# Side-chain substitutions in a minibinder against an MGMT family protein

The target is an MGMT family protein from Thermoprotei.

Target sequence: MIVLTSRGFRRAREGDYLEAIKALLLLIPIGKVVSYDDIARLLGLHPRVLGRILAKNEDAPIVPCHRVVRKSGGLGGYSIHGGVRVKKRLLELEGVRLDARGRVRPECFVSLRKKLL

Starting binder: GLSKKAKKVLKKLLKELSEAMEDISKKKREKLLKEFVKEFEKDAEEAGSDEDAVDKVIIQGLVGVLLAKRKLAAAKQ

Backbone model:
């Protein structure tokens, strides 16, 4: 990924990925989710690395990291006070449908790749 | 050489960057645009004709420009 700095364009470093992830999160509509795999693939990151970087989002829930879930529909983690319980509540308030096992239903997923292309 | 898809996107990205940099001197703007093209073309050349790799280059280029536009807008304030 190519990023602008005060010295010009250069290759992204780990800190630049947090800002890139925040920018992508703002494209996810209320009532929709994306998978960790979708974001990780777009940015060329391992899903575990993505999860670690997402945990650094200090602007939650305004920058909506709670809208990132596992491809299976499983909620994953959430760094905000209250953890996954708060994440589930936020998703429900936004109109995201969960099944009996607490997994996000497939129709709530959007593709960032398709949205950007 | 760049794929047809990558060339089309690069042209669009350069237009967006140039518009976001209209308050920057012409000399600095040309330097920054050349730097972006150099890196984008390097990535696109490495991707070759692999459709998934080309799409990654395009998406990462779009994200890079989005971030650049945000930084340039913030600097105006």
């Amino acid at each position: 990924m190519i990023v602008l700095t005060s010295r010009g364009f250069r290759r992204a470093r780990e800190g630049d990925y947090l800002e890139a992830i925040k920018a992508l999160l703002l494209l996810i509509p209320i009532g929709k989710v994306v998978s960790y795999d979708d974001i990780a693939r777009l940015l060329g990151l391992h899903p575990r690395v993505l999860g670690r970087i997402l945990a650094k989002n200090e602007d939650a829930p305004i920058v909506p990291c709670h809208r990132v879930v596992r491809k299976s529909g499983g909620l994953g983690g959430y760094s905000i006070h209250g953890g996954v319980r708060v994440k589930k509540r936020l998703l429900e308030l936004e109109g995201v449908r969960l099944d009996a096992r607490g997994r996000v239903r497939p129709e709530c997923f959007v593709s960032l790749r398709k949205k950007l292309l | 050489g760049l794929s047809k898809k990558a060339k089309k996107v690069l042209k669009k990205l350069l237009k967006e960057l140039s518009e976001a940099m209209e308050d920057i001197s012409k000399k600095k703007r040309e330097k920054l645009l050349k730097e972006f093209v150099k890196e984008f073309e390097k990535d696109a050349e490495e991707a070759g004709s692999d459709e998934d790799a080309v799409d990654k280059v395009i998406i990462q280029g779009l994200v890079g420009v989005l971030l650049a536009k945000r930084k340039l807008a913030a600097a105006k304030q």

All structures here are predicted, and every effect comes from comparing computed interfaces rather than from measurement.

## 1. Leu32Ile

Leu32, in the binder's second helix, rests against target Gly8 and Phe9. The Leu32Ile variant's predicted grip on the target is looser than that of the starting design, which remains the baseline. The model cannot place the variant reliably. Isoleucine branches next to the backbone, which may suit both the helix and this surface less well.

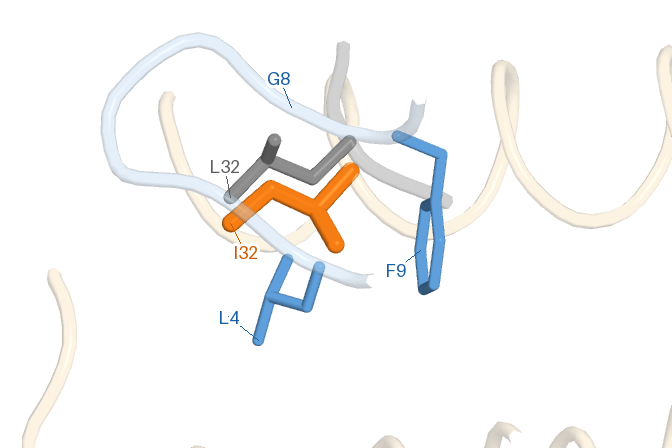
Leu32Ile beside target Leu4, Gly8 and Phe9, with the old side chain gray, the new one orange and target residues blue. These views use one predicted model apiece and draw its polar contacts as dashes; the text counts only contacts that most of the models share.

## 2. Phe36Leu

One turn along, binder Phe36 contacts target Ile2 and Phe9. For Phe36Leu, the model expects binding to fall sharply, and the baseline stands. No dependable pose emerges, but leucine probably lacks the breadth to cover both hydrophobic side chains as the ring does.

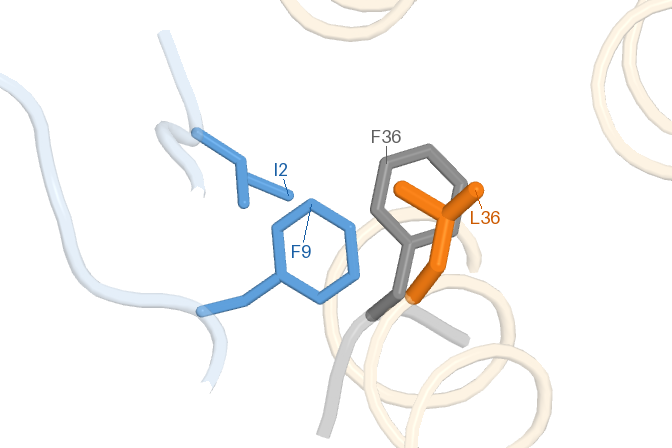
Phe36Leu with target Ile2 and Phe9.

## 3. Leu62Ile

Leu62, in the binder's third helix, lies against target Leu116. The modeled complex suggests that Leu62Ile leaves binding essentially unchanged, so the baseline keeps leucine. Isoleucine also reaches Leu116, and this contact apparently accepts either shape.

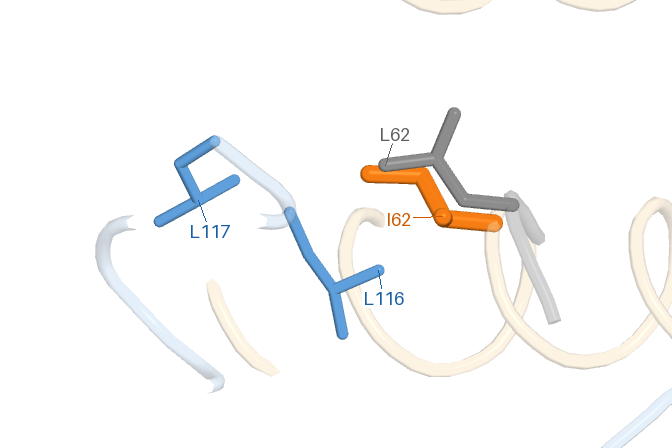
Leu62Ile with target Leu116 and Leu117.

## 4. Lys42Trp and Gly64Trp

Binder Lys42, in the second helix, grazes target Arg11, while Gly64, in the third, only brushes target Ile2. Once Lys42Trp and Gly64Trp are introduced, the predicted interaction weakens greatly, and neither is kept. The binder's placement becomes uncertain. An indole ring may be too large for the space beside Gly64, though the two effects cannot be separated.

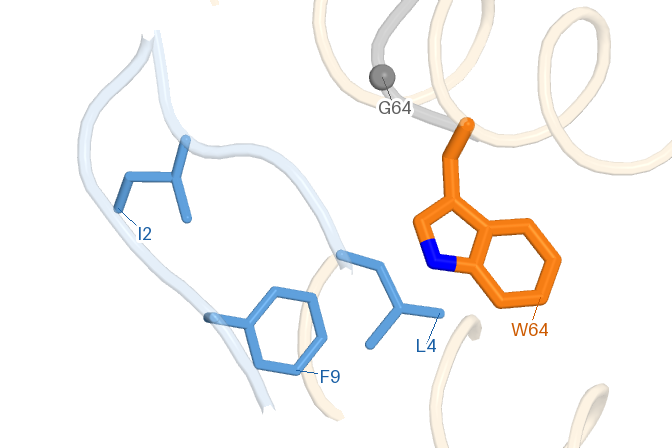
Gly64Trp with target Ile2, Leu4 and Phe9.

## 5. Asp43Trp

Asp43, in the binder's second helix, forms a salt bridge with target Arg11. The Asp43Trp variant's computed grip is looser than before, and aspartate stays.

The tryptophan contacts target Met1, Ile2 and Arg11, binder Phe40 reaches Ile2, and binder Glu46 takes over the salt bridge. However, binder Leu32, Ile58 and Leu67 lose contact with target Gly8, Leu117 and Ala20, respectively. The local gains seem to cost a good fit elsewhere.

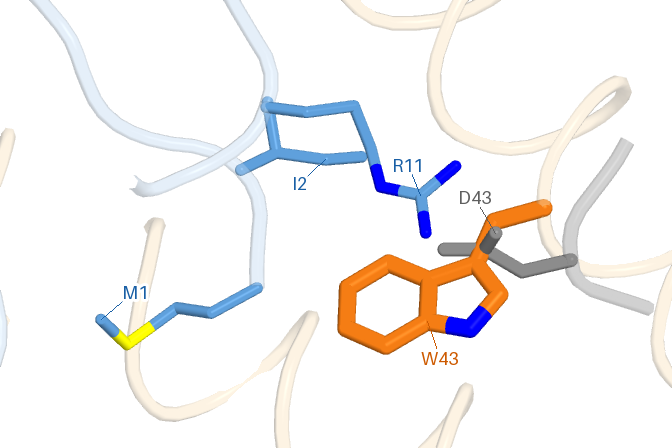
Asp43Trp with target Met1, Ile2 and Arg11.

## 6. Leu67Tyr and Ala68Gly

In the binder's third helix, Leu67 meets target Glu19 and Ala20, and Ala68 meets target Leu4 and Phe9. For Leu67Tyr with Ala68Gly, the model expects binding to fall steeply, so both are discarded. The pose is unresolved. Tyrosine may crowd the target's helix, while glycine removes a contacting methyl group and tends to destabilize helices; either could be responsible.

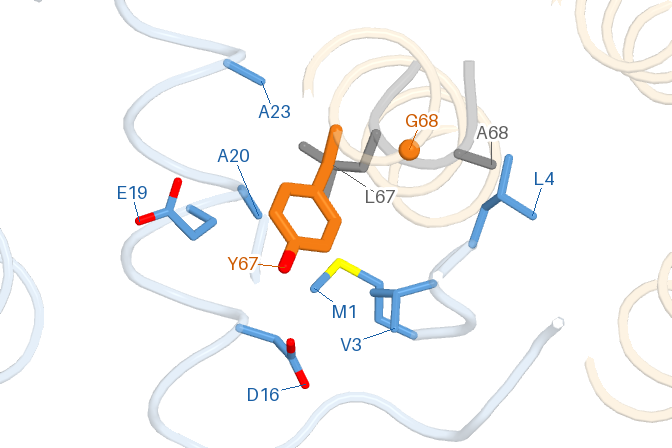
Leu67Tyr and Ala68Gly with nearby target residues, including Leu4, Glu19 and Ala20.

## 7. Ala68Leu

Here only binder Ala68 changes, replacing the methyl group that faces target Leu4 and Phe9. The modeled complex suggests that Ala68Leu loosens binding relative to the baseline, which is retained. No trustworthy arrangement is found. Leucine has suitable chemistry for these neighbors but probably needs more room than they leave.

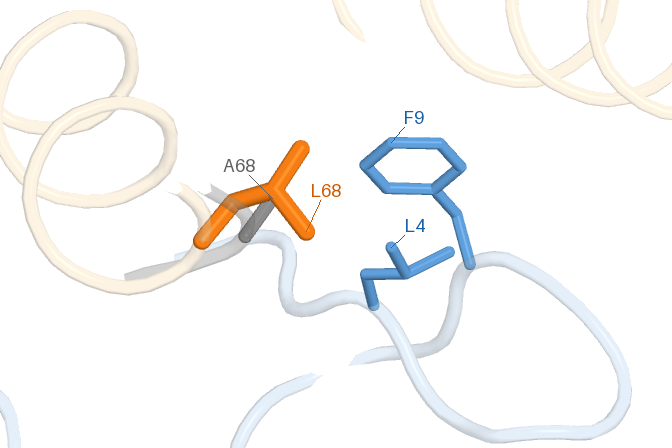
Ala68Leu with target Leu4 and Phe9.

## 8. Gln60Trp and Gly64Leu

Gln60, in the binder's third helix, touches target Met1 and hydrogen-bonds to the backbone of target Met1 and Leu42. Binder Gly64 just skims target Ile2. Once Gln60Trp and Gly64Leu are introduced, the modeled interaction weakens, and the baseline stands. The model settles on no clear pose. Loss of the glutamine amide, added bulk at either position, or both could explain this.

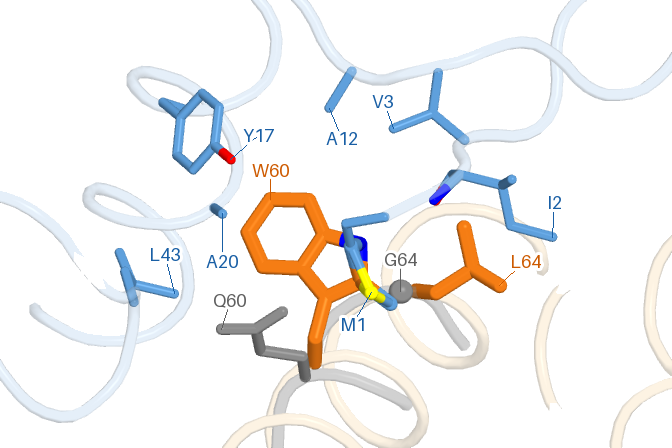
Gln60Trp and Gly64Leu with nearby target residues, including Met1, Ile2 and Leu43.

## 9. Leu32Tyr

Binder Leu32, against target Gly8 and Phe9, now becomes aromatic. The Leu32Tyr variant's predicted grip is about as tight as before, and leucine is retained.

Tyrosine keeps both contacts, adds target Leu4 and hydrogen-bonds to the target's Ser6 backbone. Binder Lys31 and Gln60 also gain hydrogen bonds to target backbone, but binder Ile58 loses target Leu117 and binder Ile59 loses target Arg113. Gains and losses appear to cancel. Since a ring is tolerated, isoleucine's difficulty was probably shape rather than size.

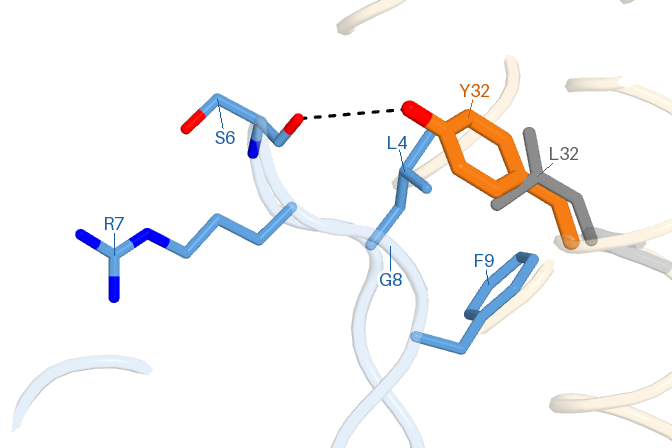
Leu32Tyr with target Leu4, Ser6, Arg7, Gly8 and Phe9.

## 10. Glu39Ala

Glu39, in the binder's second helix, lies against target Ile2 and forms a salt bridge with target Arg11. For Glu39Ala, the model expects binding to rise, and this variant becomes the baseline.

Alanine keeps the Ile2 contact, although the salt bridge disappears and binder Ala68 loses target Phe9. The contacts alone do not explain the gain. Perhaps a small, helix-favoring residue suits hydrophobic Ile2 better than a carboxylate does, with binder Asp43 still available to Arg11.

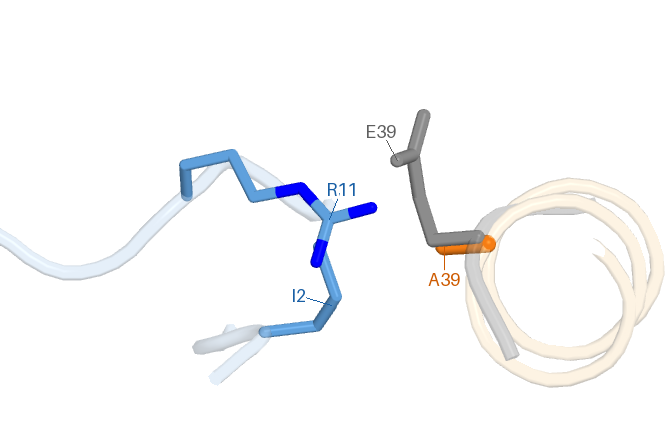
Glu39Ala with target Ile2 and Arg11.

## 11. Phe36Asn and Leu62Ile

In the current baseline, binder Phe36 contacts target Phe9, and binder Leu62 contacts target Leu116. The modeled complex suggests that Phe36Asn with Leu62Ile loosens binding greatly, and neither carries forward. The pose is unreliable. Leu62Ile alone was neutral on the earlier baseline, so the likelier cause is the small, polar asparagine, consistent with position 36 needing a broad hydrophobic face.

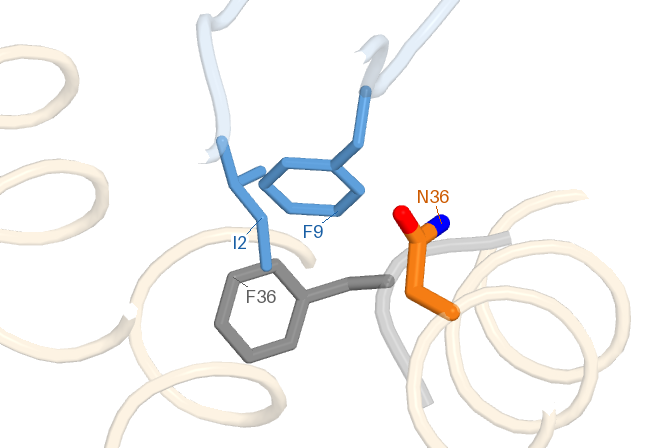
Phe36Asn with target Ile2 and Phe9.

## 12. Arg70Lys

Arg70, in the binder's third helix, makes only glancing contact with target Glu19 and Ala23. Once Arg70Lys is introduced, the predicted interaction strengthens, and lysine joins the baseline. It forms a salt bridge with Glu19. Both residues are positive, so the advantage probably lies in how the shorter side chain positions its charge.

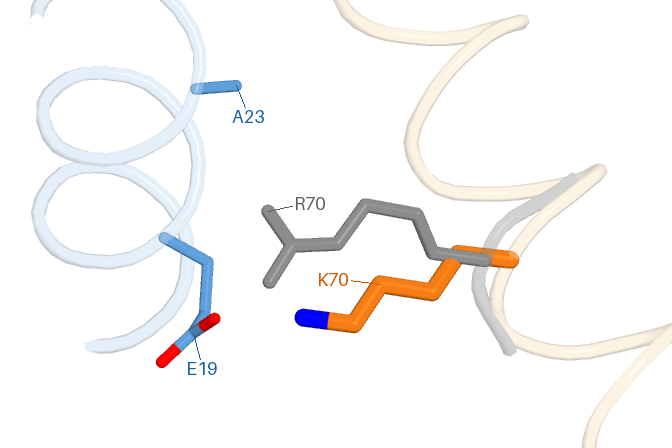
Arg70Lys with target Glu19 and Ala23.

## 13. Leu66Phe

One turn earlier, binder Leu66 now scarcely reaches target Ala23. The Leu66Phe variant's modeled grip is tighter than before, and it becomes the baseline.

The ring sits against Ala23. Binder Phe36 regains target Ile2 and binder Ala68 regains target Phe9, while binder Leu32 loses a contact with target Leu4. The larger side chain plausibly fills space left open over the small alanine.

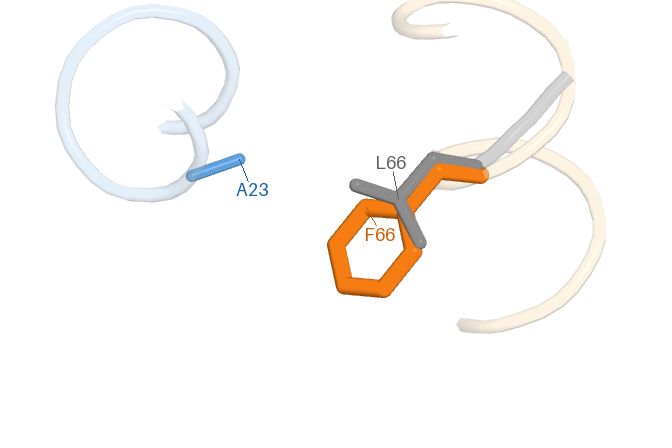
Leu66Phe with target Ala23.

## 14. Asp55Gln

Asp55, in the binder's third helix, contacts target Arg113 and Leu117 and forms a salt bridge with the arginine. For Asp55Gln, the model expects binding to fall markedly, so aspartate stays.

Glutamine only grazes Arg113. Binder Leu67 gains target Met1, but binder Phe36, Lys56 and Ile58 lose target Ile2, Arg41 and Leu117, respectively. Removing the negative charge probably releases an anchor for this end of the helix.

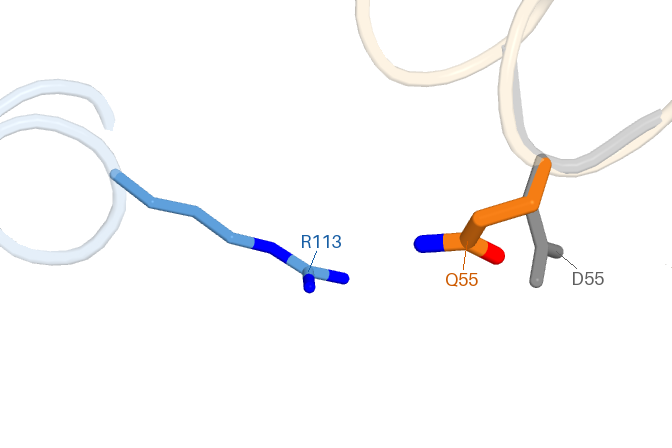
Asp55Gln with target Arg113, the old binder laid onto the new pose.

## 15. Ile59Asn and Gly64Ala

Ile59, in the binder's third helix, contacts target Leu42, Arg113, Leu116 and Leu117. Binder Gly64 lightly touches target Met1 and Ile2. The modeled complex suggests that Ile59Asn with Gly64Ala tightens binding, and both enter the baseline.

The pose shifts. Asn59 keeps the Leu42 contact and hydrogen-bonds to target Arg113 and the target's Arg41 backbone, while Ala64 meets Ile2. Binder Leu62 gains target Leu116 and Leu117, and binder Leu32 regains target Leu4. Binder Lys56 loses Arg41, and binder Asp55 loses both Leu117 and its salt bridge.

Asparagine may replace aspartate as the partner of Arg113, and alanine may fill a gap too narrow for leucine or tryptophan. Neither substitution is tested alone, so the credit belongs to the pair.

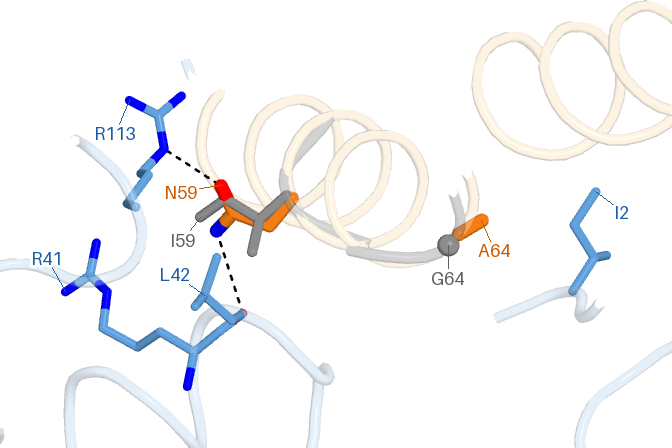
Ile59Asn and Gly64Ala with target Ile2, Arg41, Leu42 and Arg113, the old binder laid onto the new pose.

## 16. Ala74Lys

Ala74, late in the binder's third helix, has no consistent contact with the target. Once Ala74Lys is introduced, the predicted interaction persists essentially unaltered, and alanine is kept. Lysine finds no lasting partner either, presumably because the position lies outside the interface.

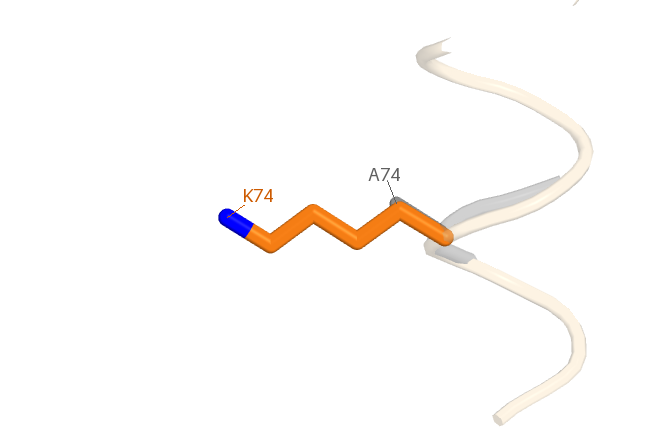
Ala74Lys, with no target residue close enough to be drawn.

## What the target wants from a binder

The best design carries Glu39Ala, Ile59Asn, Gly64Ala, Leu66Phe and Arg70Lys. Its interface is modeled with confidence, and its predicted binding is far stronger than that of the starting design.

Final binder: GLSKKAKKVLKKLLKELSEAMEDISKKKREKLLKEFVKAFEKDAEEAGSDEDAVDKVINQGLVAVFLAKKKLAAAKQ

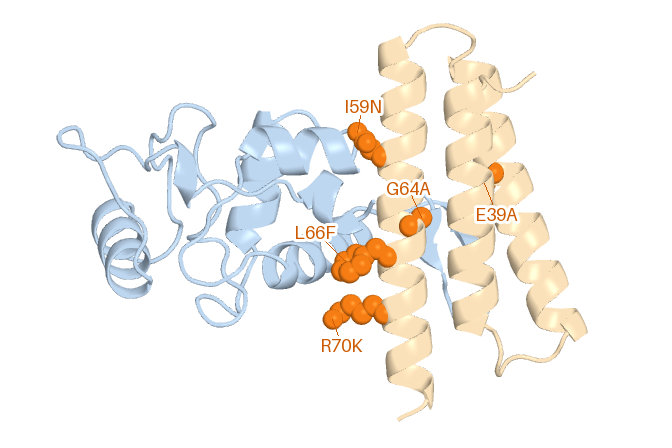
The whole final complex, target pale blue and binder pale orange, with side chains that differ from the start as orange spheres.

Over target Ile2, Leu4 and Phe9, the predictions favor closely fitted hydrophobic residues: phenylalanine at binder position 36, leucine or tyrosine at 32, and alanine at 39 and 68. Alanine at 64 is favored together with Asn59. Along the target's helices, they favor a ring at binder position 66, which finally contacts target Ala23, Leu24, Leu27 and Leu116. Binder Leu62, Val63 and Leu67 extend this nonpolar face.

The favored polar residues are binder Asp43 for target Arg11, Gln60 for the target backbone, and Asp55 or Asn59 as a partner for target Arg113. Lysine is preferred to arginine at binder position 70, although in the final pose it contacts target Ala23 and no longer bridges to Glu19.

The predictions argue against isoleucine at binder position 32, shrinking Phe36, enlarging Ala68, and leaving target Arg113 without a polar partner. Bulk at binder position 64 is also suspect, though tested only in pairs. Extra local contacts, like those of tryptophan at 43, do not appear to help when they disturb the fit elsewhere.